Side-chain changes in a minibinder against 3-dehydroquinate dehydratase

A lone phenylalanine was the only aromatic residue in a mostly helical patch on the target, 3-dehydroquinate dehydratase from Methanococcus maripaludis. The binder was a helical protein of 93 residues. All structures and outcomes here were predicted by a model, and none was tested experimentally.

Target sequence: MICIPVIDENVSDAINSAKEALKYGDIVEFRVDLLNDVTFEDIEKFSKIPSILTIRAEWEGGAWKKSDNERIELLKYAIKNNAKFIDIELKEERNLELVKYRNEIGSKTKIIVSYHDFEKTPEIDELIDVVEKELKIGDIAKFATFAHSKEDTLKILNLMNKYSGKIIAIGMGESGKLTRILGLDFGSILTFASMEGKASAPGQVDVKKLKEILELIE

Starting binder: GVDELLDRFEEEIDEIQARYDKDDEEESERALRDLLRLYRRFRRRTRGVSSDPRIERRIAEVRSRMRRAILRSLIRAGGDPFPIIEEVAAARR

Each trial changed the binder and was compared with the baseline, meaning the best design up to that point. The first baseline was the starting binder, which could not be placed reliably on the target.

1. R40M, L74M and A89G together seemed not to matter for predicted binding, which stayed poor. They removed a charge from helix 2, put a more flexible side chain in helix 3 and took a methyl group from helix 4. Neither design docked convincingly, so there were no contacts to interpret, and the changes were dropped.

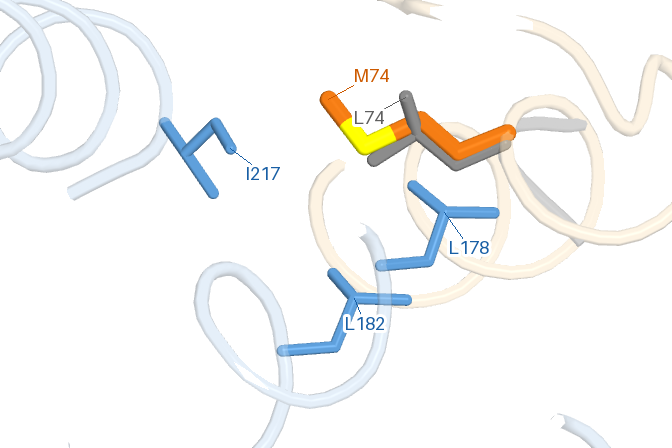
L74M near target L178, L182 and I217, with the old binder overlaid on the new pose, the old side chain gray, the new one orange and target residues blue. Here and below, any dashes link polar atoms that lie close in one sampled model; the description keeps to bonds found in a majority of the models.

2. In the R67V variant, the predicted interaction remained as poor as before. Trading a long, charged side chain in helix 3 for a short, branched one still gave no dependable binding mode, and the baseline stood.

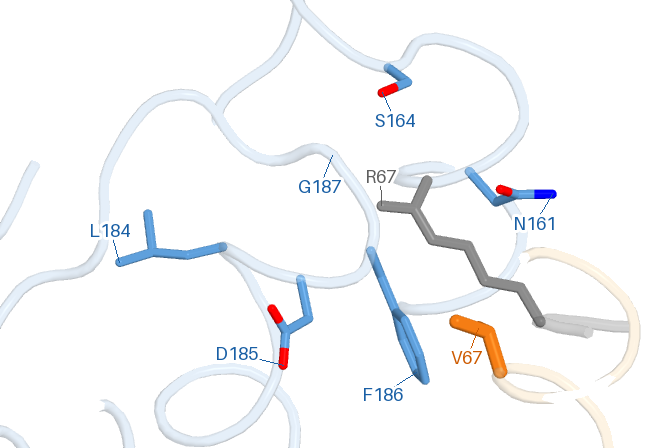
R67V with target N161, S164, D185 and F186.

3. The A90R variant was predicted to bind as poorly as the baseline. Helix 4 gained a positive charge, but the binder's position remained uncertain and the change was discarded.

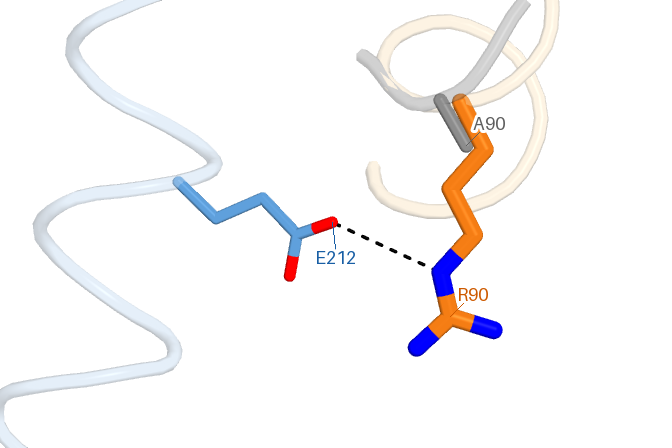
A90R near target E212, with the old binder overlaid on the new pose.

4. Per the model, L74I probably left recognition of the target about where it was. Isoleucine only moved the branch point of this helix 3 side chain, and the binder still found no clear seat. Leucine stayed.

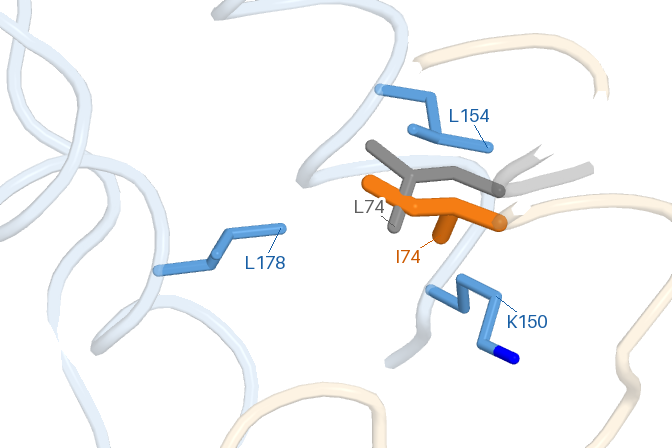
L74I with target K150, L154 and L178.

5. R43K, L74M and I75K together seemed to help predicted binding greatly, and a defined interface appeared. In helix 2, binder K43 formed a salt bridge with target D185. In helix 3, M74 rested against target L154 and hydrogen-bonded through its backbone to target K150. Binder K75 also lay against L154, presumably using the hydrocarbon stretch of the lysine. No single change could take the credit, although L74M had not rescued the design with different partners in trial 1. All three entered the baseline.

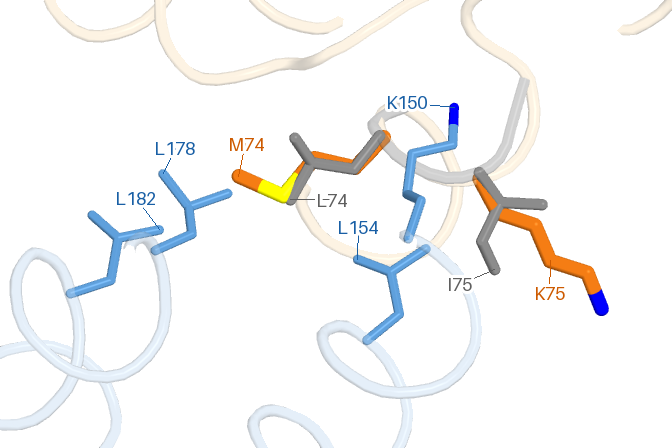
L74M and I75K with target K150, L154, L178 and L182.

6. In the A89G variant, the predicted interaction was strengthened. Binder A89 had pressed against target L216 and I217, whereas glycine only grazed L216. Elsewhere on helix 4, F82 gained contact with target I213 and E86 with target L216. Removing the methyl may have let this version of the helix settle differently against the target, despite glycine's usual cost to helix stability. G89 was carried forward.

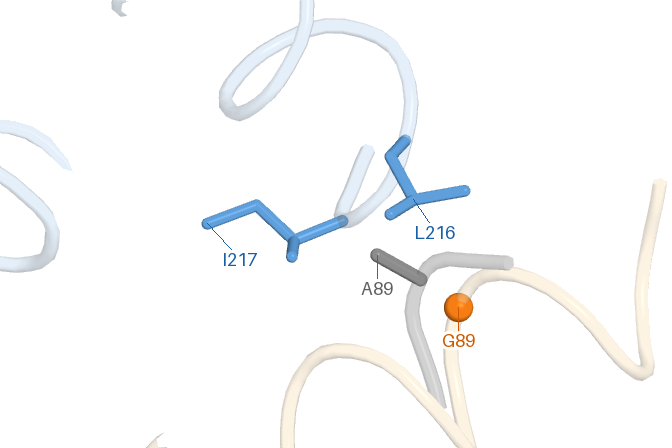
A89G beside target L216 and I217.

7. The S51A variant was predicted to bind about as strongly as the baseline. Neither serine nor alanine at this loop position made a lasting contact with the target, which probably explained why the hydroxyl was dispensable. The change was not kept.

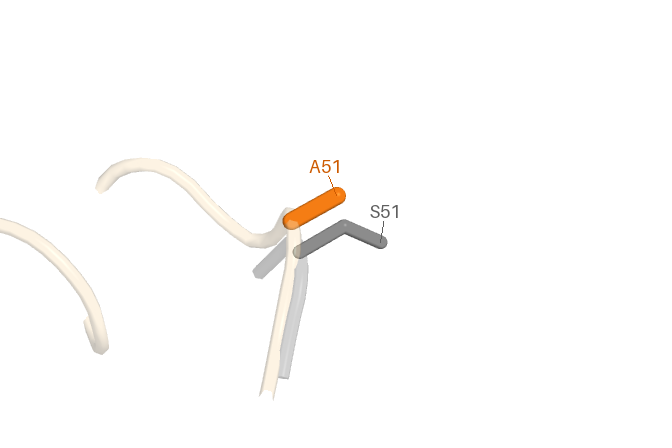
S51A, with no target residue near enough to be drawn.

8. Per the model, E86L probably enhanced recognition of the target. The helix 4 glutamate had leaned on target L216, while leucine lightly brushed I213, L216 and I217. Binder P81 also lost its contacts with target K150 and L178, so tighter packing was not an obvious explanation. More plausibly, a nonpolar side chain suited this greasy surface better than a carboxylate, which is costly to shield from water. L86 joined the baseline.

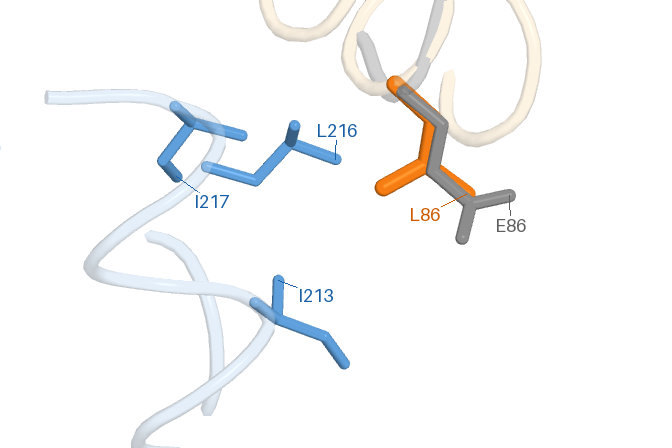
E86L with target I213, L216 and I217.

9. F82L seemed to matter little for predicted binding. On helix 4, the phenylalanine had reached target L178, I181 and I213, and leucine kept L178 and I181. Binder I85 lost target L178 and I217, but P81 regained target K150 and L178, and R44 hydrogen-bonded to the backbone of target E218. These shifts may have offset one another, and the aromatic ring appeared not to be essential. The baseline retained F82.

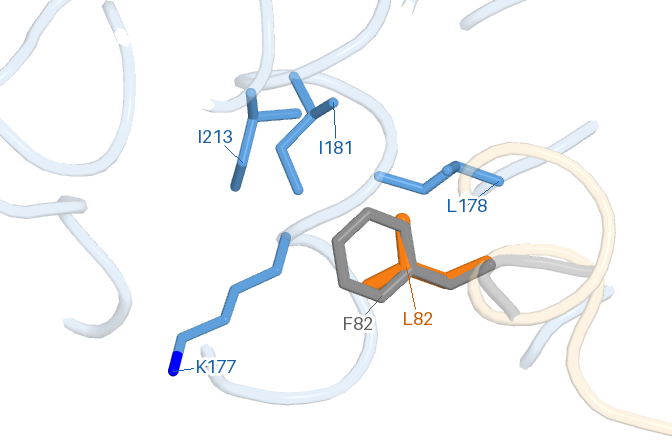
F82L among target K177, L178, I181 and I213.

10. In the variant combining R40Y, R67D and F82V, the predicted interaction was greatly weakened. Binder R40, in helix 2, had hydrogen-bonded to the backbone of target L216 and E218, while tyrosine simply lay against I217. Binder R67, in helix 3, had hydrogen-bonded to target N161, S164 and the D185 backbone while resting on N161 and F186, and aspartate kept only the F186 contact. Valine at 82 held target L178 but fell short of I181 and I213.

Hydrogen bonds from binder Y39 and A77 also disappeared, and new contacts, including a salt bridge from binder R47 to target E218, did not compensate. A negative charge near target D185, lost backbone bonds and an underfilled hydrophobic patch were all plausible causes, but the trial could not separate them. None of the changes was kept.

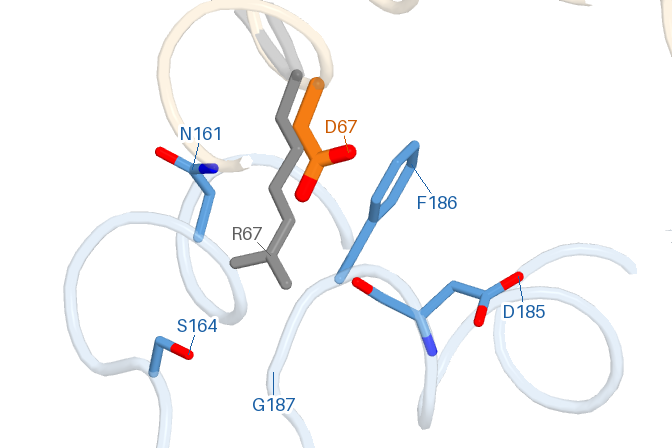
R67D with target N161, S164, D185 and F186.

11. The K43Y variant was predicted to bind less strongly than the baseline. The salt bridge to target D185 vanished, and tyrosine made only a glancing contact with target E218. Binder Y39 also stopped packing against D185, and I85 came away from target L178. Gains elsewhere, among them a salt bridge between binder K75 and target E151, were not enough. The likely lesson was that D185 preferred a flexible, positive partner to a neutral ring, and K43 stayed.

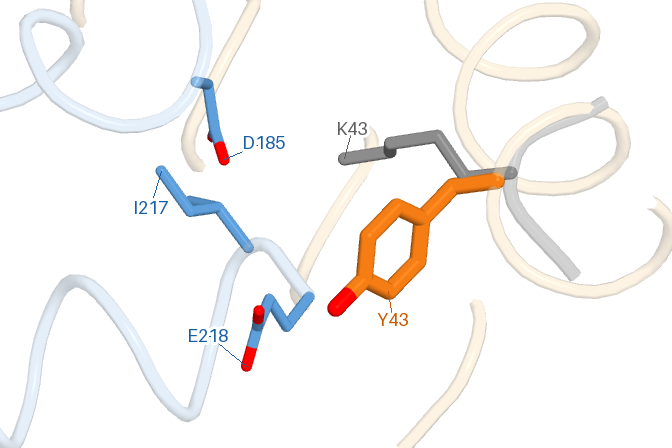
K43Y with target D185, I217 and E218.

12. Per the model, R67M probably left recognition of the target intact. Methionine gave up the arginine's hydrogen bonds but still lay along target N161 and F186. Meanwhile, binder R63 bonded to the backbone of target L184 and D185, and R47 paired with target E218, although Y39, F82 and I85 each lost some contact. A long nonpolar reach may have been enough at 67 when other arginines could take over the polar work. Loss of the R67 hydrogen bonds alone therefore seemed unlikely to explain trial 10. The baseline kept arginine.

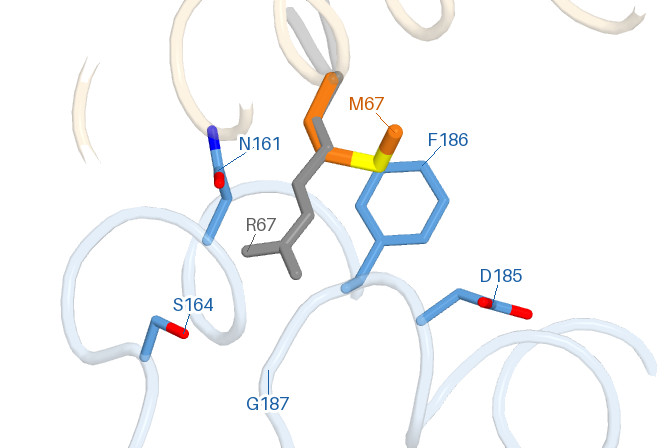
R67M with target N161, S164, D185 and F186.

13. G89A seemed to make little difference to predicted binding. The restored methyl turned light contact with target L216 and I217 into firmer packing, and binder R93 reached L216, while I85 lost target L178 and I217. This undid the change from trial 6 without a matching penalty. Position 86 now held leucine instead of glutamate, so glycine's earlier advantage may have depended on that neighbor. G89 remained in the baseline.

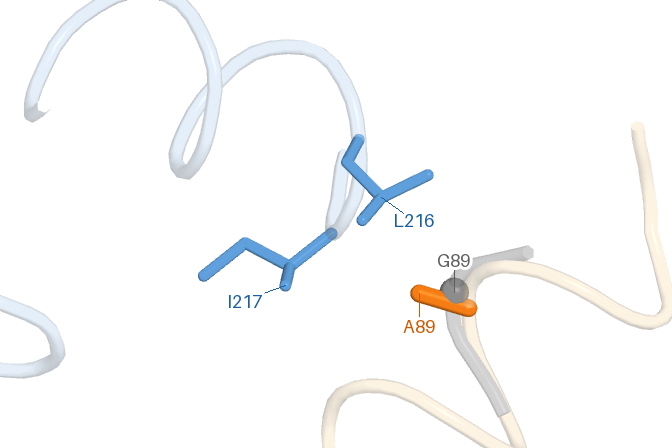
G89A beside target L216 and I217.

14. In the A90R variant, the predicted interaction was preserved. Alanine had only skimmed target L216, and the longer arginine settled against it. Binder P81 picked up target L178, while I85 lost L178 and I217. Contact seemed to be redistributed along helix 4 with no net benefit, and the change was not adopted.

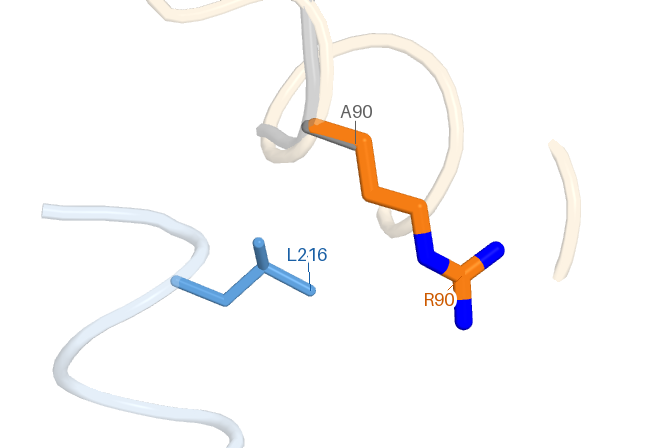
A90R beside target L216.

15. The I70M variant was expected to bind about as strongly as the baseline. Both side chains sat against target F186 from helix 3, suggesting that either hydrophobic shape could cover the ring. Small rearrangements followed, including a salt bridge from binder R47 to target E218 and lost contact between binder I85 and target L182. Isoleucine was retained.

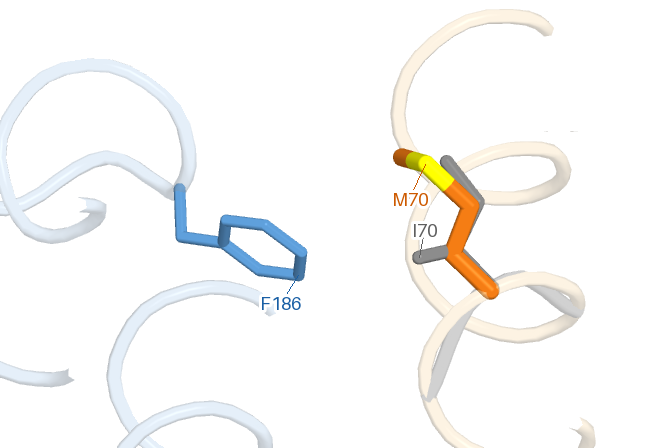
I70M beside target F186.

The best design overall came from trial 8 and carried R43K, L74M, I75K, E86L and A89G. It had a confidently modelled interface and was predicted to bind far better than the starting binder.

Final binder: GVDELLDRFEEEIDEIQARYDKDDEEESERALRDLLRLYRRFKRRTRGVSSDPRIERRIAEVRSRMRRAILRSMKRAGGDPFPIILEVGAARR

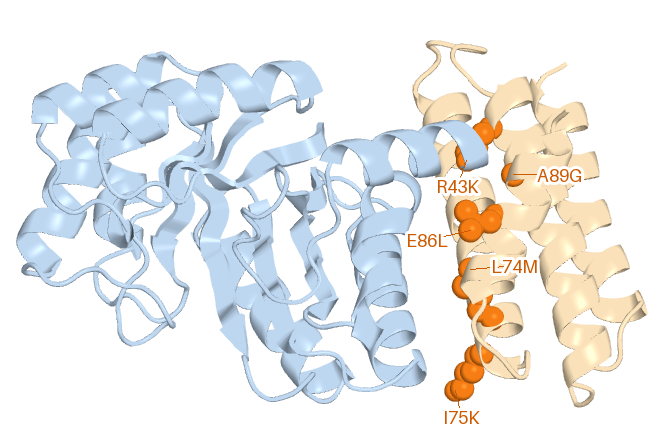
The whole final complex, with the target pale blue, the binder pale orange and side chains that differ from the start as orange spheres.

For this target, the predictions favored a broad hydrophobic face edged with polar contacts. On binder helix 3, I70 and L71 covered target F186, L71 also met L157 and N158, and M74 and K75 lay against L154. On helix 4, F82 and I85 together covered target L178, I181, L182, I213 and I217, and leucine was preferred to glutamate at 86. Leucine at 82 and methionine at 70 were tolerated, and either glycine or alanine served at 89 once L86 was present.

At the edges, the predictions favored a positive side chain at binder 43 facing target D185, supported by Y39, and a long side chain at 67, either arginine or methionine, across target N161 and F186. Binder R40 bonded to the target's C-terminal backbone, S64 to target N161, and the backbone at 74, 77 and 79 to target K150. They argued against replacing K43 with tyrosine, and against combining tyrosine at 40, aspartate at 67 and valine at 82.